User: The target is the plasmid stabilization system protein ParE from Dyadobacter.

Target sequence: MEIEIRPVVISTLAIESLENIYTYGIETFSYSSATVFIEELYVRINQLSSDYLHHPICRFIPTKTGIYRNLQHGRYLVIYRVKPERIEVLNIIHSSRSPTKIRATRKIKI

Starting minibinder: MKKRKFSKEMKEFFEELGLPAEEFENLSDVEQQAELFRRITKKFPGNEEKVKEMFRRLAKIMAQ

Structure prediction before any mutation:
């Protein structure tokens, strides 16, 4: 399957979320588990440049164009937005978070 | 677009991490974030306080 490659950018909030997920992982599991989890998460985010249409439309942020999608990694959702010029990772949120919290990601500026 | 916007502070931070600036400059945005994350976390394995300090320093530098 071939689709247009689009660069991926990460919001400041998503970077902060990655840092918090990492420190939570150290506290709760281990250094090695937290490191692997974050490294895998970055690999999957980087892959969005080519597979941004392979993940579900975000059902909590419905739009006519369906530009909001989410990638699930473990118990986390990577919320991203598909633009003609780039893929914008808006936040990374635990999948148990309320729909209201998830919908708020559409207001995040890159 | 040129990504040659590394301040003196950023370059000093790179040297502290042992990060070669030339190779770093050619990475995509996501790849740059991943590399910084990897270098910071591996410099202080399991040391949450030092890692958080490094994350704060990076955020300050990136904010200009």
């Amino acid at each position: 399957m071939e689709i247009e490659i689009r660069p991926v950018v990460i919001s400041t909030l998503a970077i902060e979320s990655l840092e918090n997920i990492y420190t939570y992982g150290i506290e709760t599991f281990s250094y090695s588990s937290a490191t692997v989890f974050i490294e895998e998460l970055y690999v999957r985010i980087n892959q969005l440049s080519s597979d941004y249409l392979h993940h579900p439309i975000c059902r909590f942020i419905p739009t006519k164009t369906g530009i909001y999608r989410n990638l699930q990694h473990g118990r986390y959702l990577v919320i991203y937005r598909v633009k003609p010029e780039r893929i914008e990772v808006l936040n990374i949120i635990h999948s148990s978070r309320s729909p209201t919290k998830i919908r708020a990601t559409r207001k995040i500026k890159i | 677009m040129k990504k040659r916007k590394f301040s003196k502070e950023m370059k000093e931070f790179f040297e502290e991490l042992g990060l070669p600036a030339e190779e770093f400059e050619n990475l995509s945005d996501v790849e740059q974030q991943a590399e910084l994350f990897r270098r910071i976390t591996k410099k202080f394995p399991g040391n949450e306080e030092k890692v958080k300090e490094m994350f704060r320093r990076l955020a300050k530098i990136m904010a200009q």

Model: All structures and binding changes here come from a computational model, and none is measured.

User: Is a design with Glu31 to Ile, Phe55 to Tyr and Ala63 to Arg worth synthesizing for tighter binding?

Model: No, it probably binds far worse. In the parent sequence, Glu31 in helix 3 grazes the target's Asn46. In helix 4, Phe55 rests on the target's Glu19 and Ala63 makes no lasting contact. The new design has no reliable pose, so its contacts cannot explain the drop.

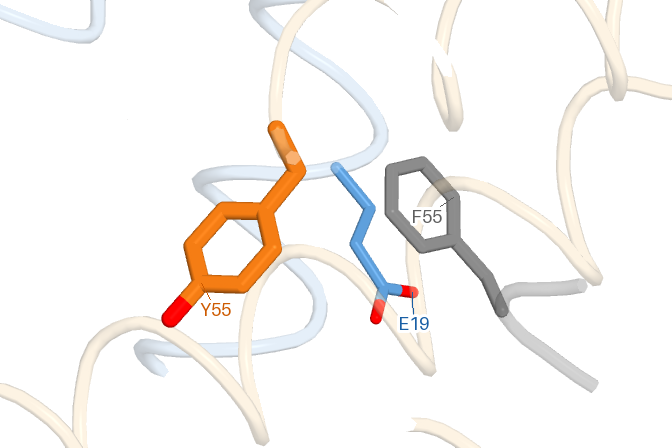
Phe55 to Tyr, overlaid on the parent pose near target Glu19, with the old side chain gray, the new one orange and target residues blue. Each close-up shows one of several predicted models, with close polar atoms joined by dashes; a bond that most other predictions lack is treated as absent in the text.

User: Is binding lost with Val30 to Thr, Phe37 to Met and Arg38 to Lys?

Model: Yes, predicted binding falls steeply, and the pose becomes uncertain. In the parent's helix 3, Val30 sits against the target's Val8, Ile10, Ile45 and Asn46, and Phe37 against its Leu18, Glu19, Tyr22, Ile38 and Tyr42. Arg38 only brushes target Glu39. Removing the aromatic ring from so broad a patch may be costly.

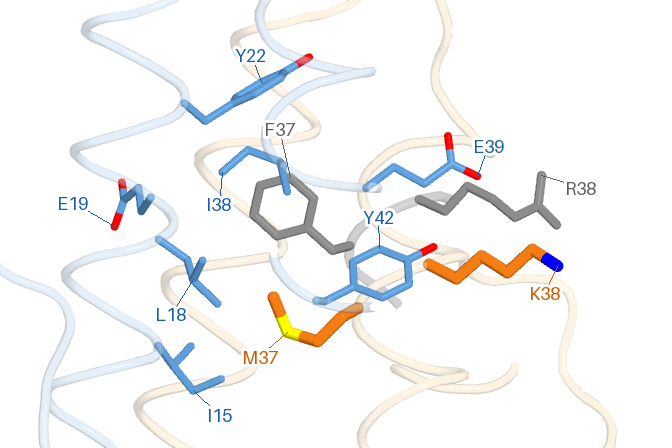
Phe37 to Met and Arg38 to Lys, with target Leu18, Tyr22, Ile38, Glu39 and Tyr42.

User: Would swapping the parent sequence for one with Val30 to Met, Glu31 to Phe and Lys52 to Arg improve our hit?

Model: No, the model predicts a major setback and cannot place the binder confidently. Arg keeps the charge of Lys52, which lies on target Thr23 in the parent. The helix 3 substitutions add bulk near target Asn46, so crowding is one possible cause.

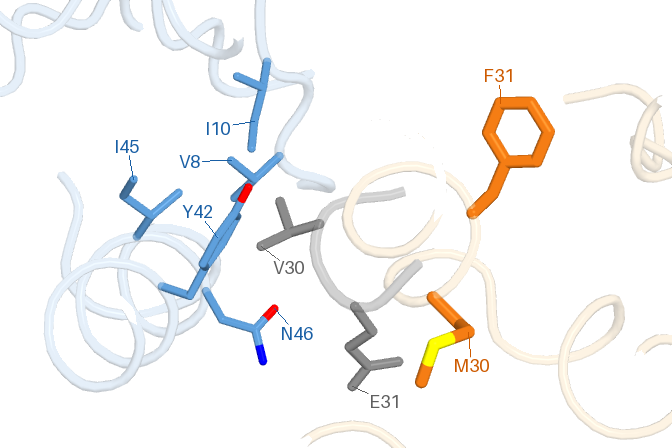
Val30 to Met and Glu31 to Phe, overlaid on the parent pose near target Val8, Ile10 and Asn46.

User: Suppose someone swaps in Glu31 to Leu, Glu48 to Lys and Phe55 to Arg. Is that an upgrade?

Model: No, a large predicted downgrade, in a different pose. Leu31 moves from the target's Asn46 to its Tyr22, Thr35, Ile38 and Glu39. Arg55 touches target Glu16 and forms a salt bridge with Glu19. Lys48 removes a like-charge pairing with target Glu27, but holds no steady contact, whereas Glu48 touches both Thr23 and Glu27. Better-matched charges do not guarantee a better interface.

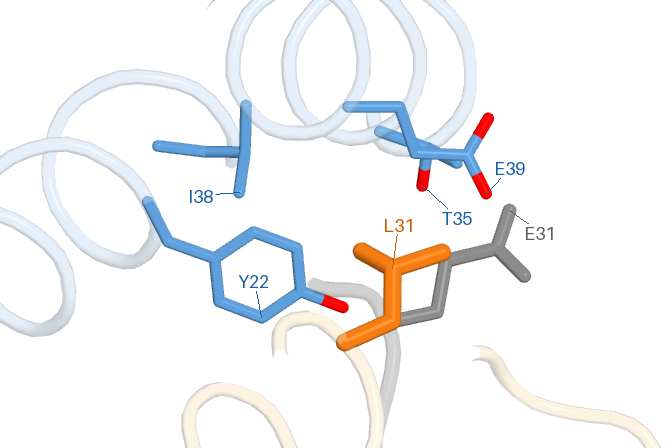
Glu31 to Leu, with the parent overlaid on the new pose near target Tyr22, Thr35, Ile38 and Glu39.

User: Predict the consequence of Asp29 to Glu, Glu31 to Leu and Phe55 to Leu for target engagement.

Model: Probably much weaker engagement, with no dependable pose. The parent's Asp29 skims the target strand at Val8, Val9 and Ile10. Glu lengthens that side chain, while Leu55 removes the ring beside target Glu19. The contacts do not reveal which matters.

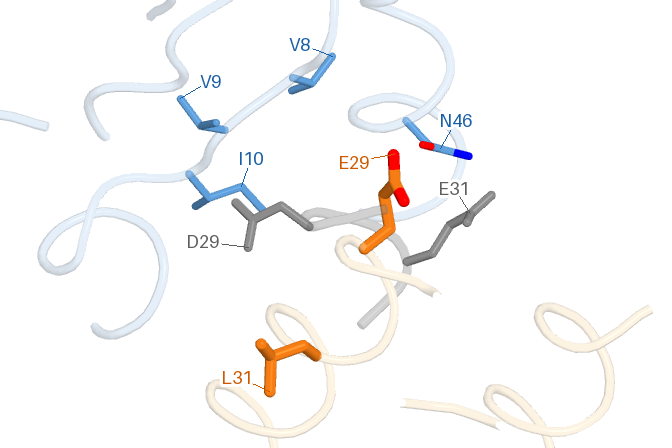
Asp29 to Glu and Glu31 to Leu, overlaid on the parent pose near target Val8, Val9, Ile10 and Asn46.

User: State whether Val30 to Trp, Phe37 to Gly and Arg38 to Lys are favourable or unfavourable together.

Model: Strongly unfavourable in the prediction, which leaves the pose unresolved. Trp30 may be too large for the space by target Val8 and Ile10. Gly37 gives up the side chain that covers target Tyr22, Ile38 and Tyr42, and glycine also tends to destabilize helices.

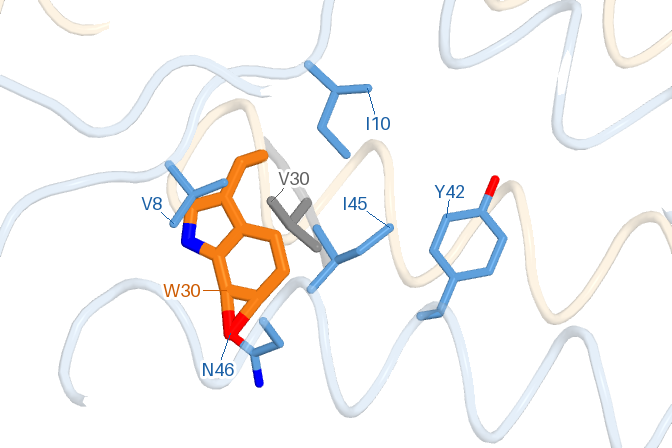
Val30 to Trp, with target Val8, Ile10, Tyr42, Ile45 and Asn46.

User: Is a design with Gln33 to Tyr, Lys42 to Tyr and Glu48 to Trp worth making?

Model: No, it is expected to bind far worse, and no convincing pose emerges. The parent's Gln33 nestles against target Ile15 and Tyr42, and its Lys42 forms a salt bridge with target Glu39. Tyrosine cannot keep that bridge, and the added rings, including Trp48 near target Thr23, may not fit.

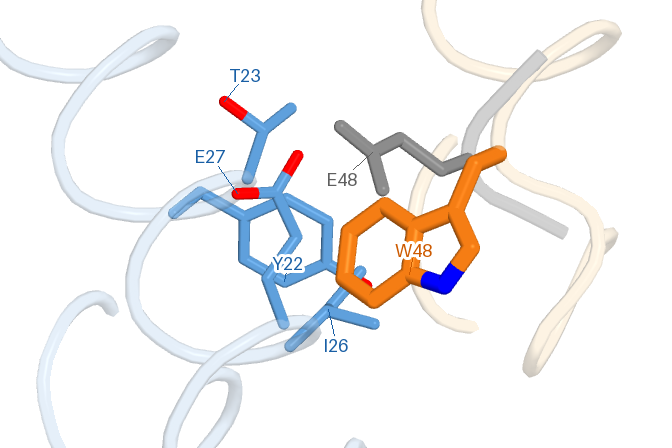
Glu48 to Trp, overlaid on the parent pose near target Tyr22, Thr23, Ile26 and Glu27.

User: Is binding lost with Asp29 to Met, Val30 to Met and Pro45 to Leu?

Model: Yes, modelled binding declines sharply, with no trustworthy pose. The methionines put long side chains where short ones face the target strand. Leu45 replaces a loop proline that leans on target Tyr31, which may also loosen the turn between helices 3 and 4.

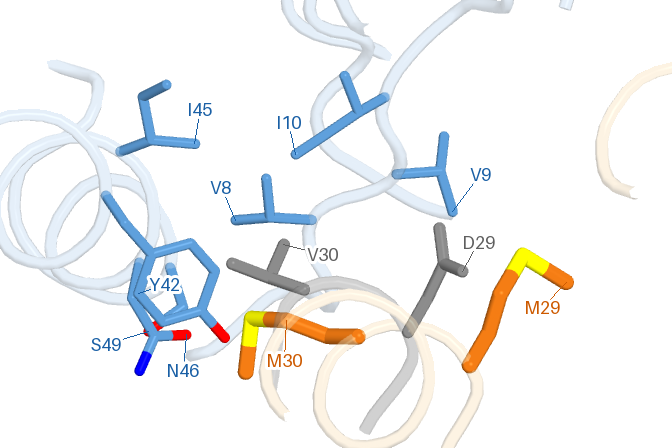
Val30 to Met and Asp29 to Met, with target Val8, Val9, Ile10 and Ile45.

User: Would Gln33 to Glu, Ala34 to Leu and Phe37 to Tyr improve on the parent sequence?

Model: No, a severe predicted setback, and the binder's placement is unclear. All three parent residues touch target Tyr42. The substitutions bring a charge, extra bulk and a hydroxyl to that largely hydrophobic surface, and any of these could disturb the fit.

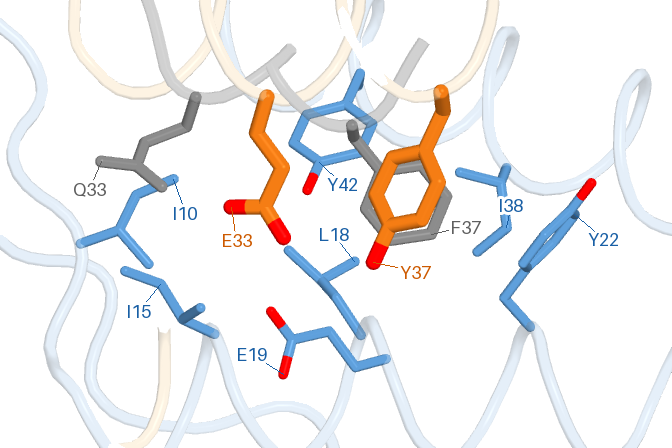
Phe37 to Tyr and Gln33 to Glu, with target Ile15, Leu18, Tyr22, Ile38 and Tyr42.

User: Would Glu31 to His, Gln33 to Phe and Pro45 to Trp be an upgrade?

Model: No, the computed downgrade is large, with no settled pose. The parent residues lie by target Asn46, Tyr42 and Tyr31, respectively. Rings can stack on tyrosines, but they need room and the proper angle, which may be lacking here.

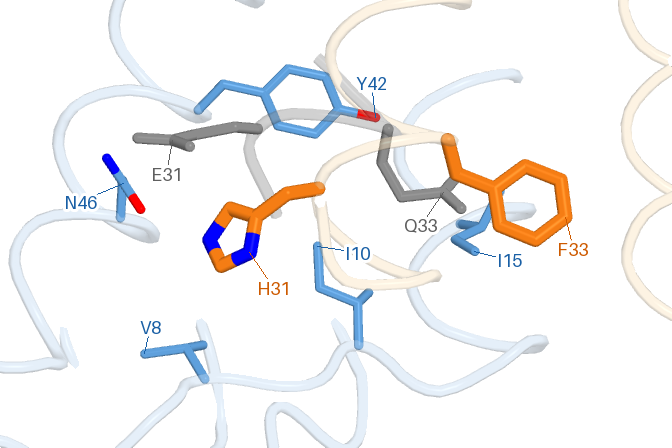
Gln33 to Phe and Glu31 to His, overlaid on the parent pose near target Ile15, Tyr42 and Asn46.

User: What do Gln33 to Asn, Arg38 to Leu and Thr41 to Leu do to engagement?

Model: They probably weaken it greatly, and the pose is again in doubt. Leu38 removes a positive charge near target Glu39, and Leu41 enlarges a residue resting on target Tyr22. Larger, charged and now shorter replacements for Gln33 all fare poorly. That hints that glutamine suits the site, though it never changes alone.

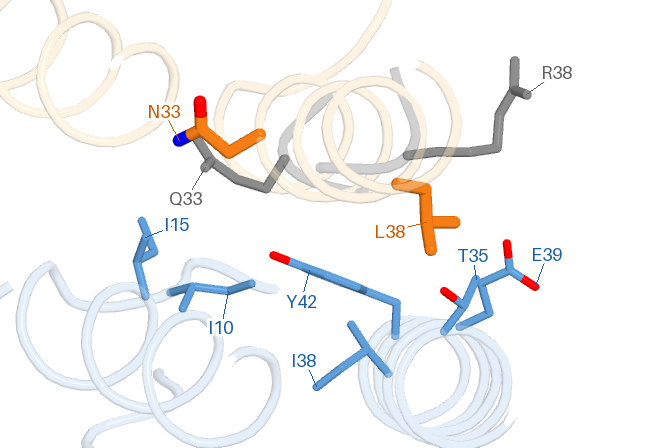
Gln33 to Asn and Arg38 to Leu, overlaid on the parent pose near target Ile15, Glu39 and Tyr42.

User: State whether Val30 to Ala, Phe55 to Tyr and Ala63 to Arg are favourable or unfavourable together.

Model: Favourable in the prediction, so this becomes the parent sequence. The pose shifts. Ala30 still touches target Val8 and Ile10, and its backbone now hydrogen-bonds to the Val8 backbone and to Asn46. Tyr55 extends beyond target Glu19 to Leu18, Tyr22 and Tyr42, hydrogen-bonding to the last. Arg63 reaches target Thr12 and Ile15 and forms a salt bridge with Glu19. Meanwhile, Phe37 trades target Leu18 and Glu19 for Thr35, and Thr41 leaves target Tyr22.

The first design also has Tyr55 and Arg63, so the difference lies in gaining Ala30, keeping Glu31, or both. A smaller residue at 30 plausibly lets helix 3 approach the target strand.

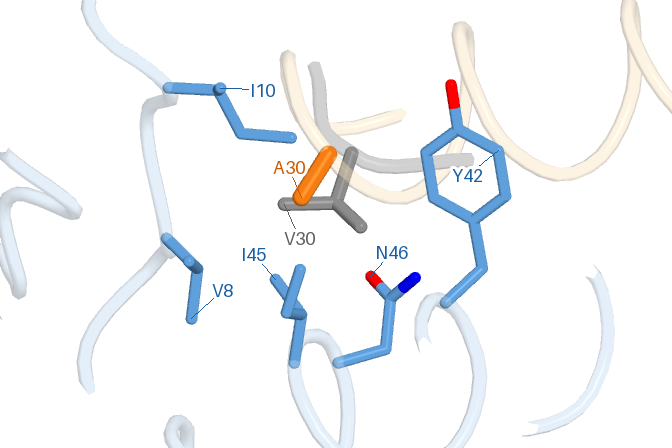
Val30 to Ala, with target Val8, Ile10, Tyr42, Ile45 and Asn46.

User: Is it worth synthesizing a design that adds Ser28 to Thr, Asp29 to Asn and Ala59 to Ser?

Model: Yes, likely worth it: predicted binding improves, and this becomes the parent sequence. In the loop before helix 3, Ser28 makes only glancing contact, whereas Thr28 packs against target Pro7 and Val8 and hydrogen-bonds to the Val8 backbone. Asn29 keeps Asp29's contact with target Val9 and its hydrogen bond to the Ile10 backbone. In helix 4, Ser59 adds a hydrogen bond to target Glu19, which Ala59 only touches.

Gln33 also gains a hydrogen bond to target Tyr42, while Ala30 loses its backbone bond to Val8. Small polar groups finding partners may explain the gain, but no substitution is isolated.

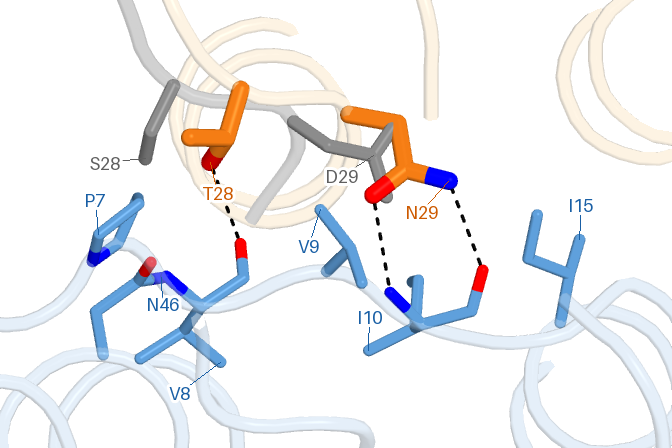
Asp29 to Asn and Ser28 to Thr, with target Pro7, Val8, Val9 and Ile10.

User: Is binding lost with Ala30 to Glu, Ala34 to Gly and Phe44 to Leu?

Model: Yes, predicted binding drops heavily, leaving no clear pose. Glu30 puts a longer, charged side chain by target Val8 and Ile10, again suggesting that this position needs to stay small. Gly34 removes the methyl that meets target Tyr42. The loop residue Phe44 hardly reaches target Tyr31, so its role is unclear.

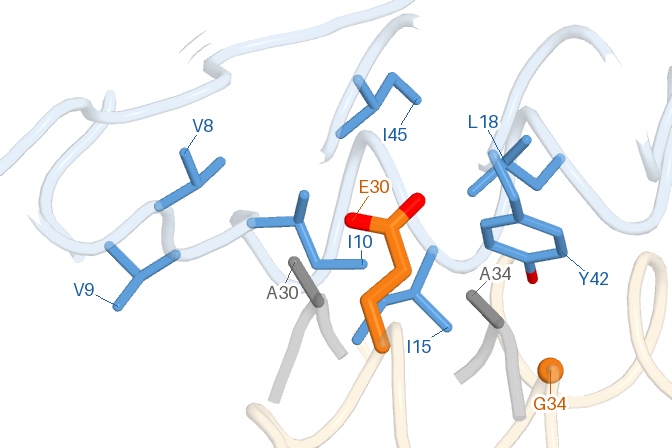
Ala30 to Glu and Ala34 to Gly, overlaid on the parent pose near target Val8, Ile10 and Tyr42.

User: Would switching to Asn29 to His, Glu48 to Phe and Arg56 to Glu improve our hit?

Model: No, a big setback is predicted, without a credible pose. His29 may not reproduce the hydrogen bond to the target's Ile10 backbone. Phe48 replaces a glutamate now lying on target Ile26 and Tyr31. Glu56 reverses a positive charge beside target Glu19, where repulsion is plausible.

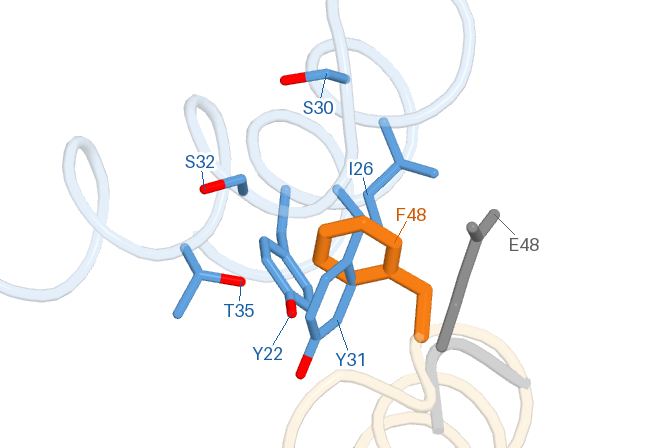
Glu48 to Phe, overlaid on the parent pose near target Tyr22, Ile26 and Tyr31.

User: Suppose someone swaps in Phe37 to Met, Phe44 to Val and Arg63 to Thr. Is that an upgrade?

Model: No, a steep predicted downgrade, with an uncertain pose. Met37 lacks the ring that spans target Tyr22, Thr35, Ile38, Glu39 and Tyr42. Thr63 is probably too short to match Arg63's reach to target Thr12, Ile15 and Glu16. Val44 shrinks a residue with little target contact.

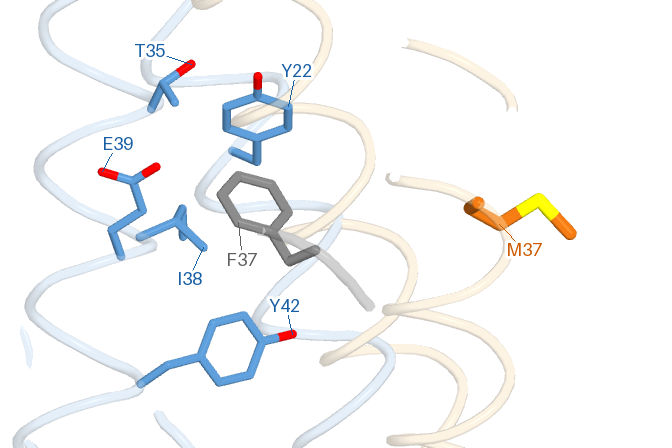
Phe37 to Met, overlaid on the parent pose near target Tyr22, Thr35, Ile38, Glu39 and Tyr42.

User: Which design is best overall, and what does this target want?

Model: The best carries Ser28 to Thr, Asp29 to Asn, Val30 to Ala, Phe55 to Tyr, Ala59 to Ser and Ala63 to Arg. It is predicted to bind far better than the start, with a confidently modelled interface.

Final sequence: MKKRKFSKEMKEFFEELGLPAEEFENLTNAEQQAELFRRITKKFPGNEEKVKEMYRRLSKIMRQ

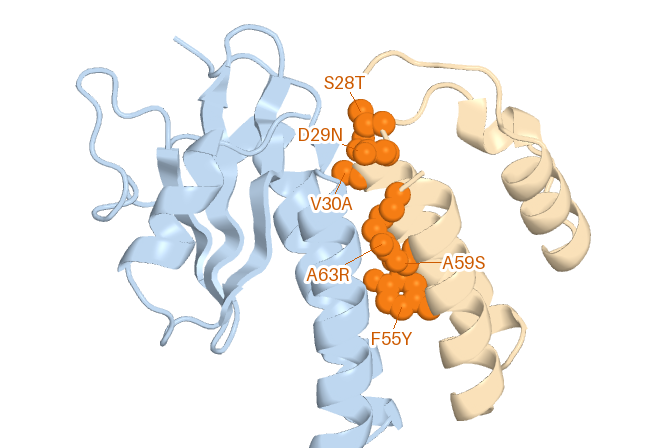
The final complex, with the target pale blue, the binder pale orange and side chains that differ from the start as orange spheres.

Along the target strand from Val8 to Ile10, the predictions favor compact binder residues: Thr28 and Asn29 to hydrogen-bond with its backbone, and a small Ala30. Around target Tyr22 and Tyr42, they favor the rings of Phe37 and Tyr55 and a small Ala34, with Gln33 and Tyr55 hydrogen-bonding to Tyr42. Near target Glu16 and Glu19, they favor hydrogen-bond donors and positive charge, as in Arg56, Ser59 and Arg63. The binder's Glu48, Val51 and Lys52 cover the edge around target Ile26 and Tyr31.

The predictions disfavor designs with bulk or charge at binder position 30, replacements for Glu31, Gln33, Ala34 or Phe37, large rings at 48, or an acid at 56. Because the substitutions come in groups, each single-position preference remains an inference.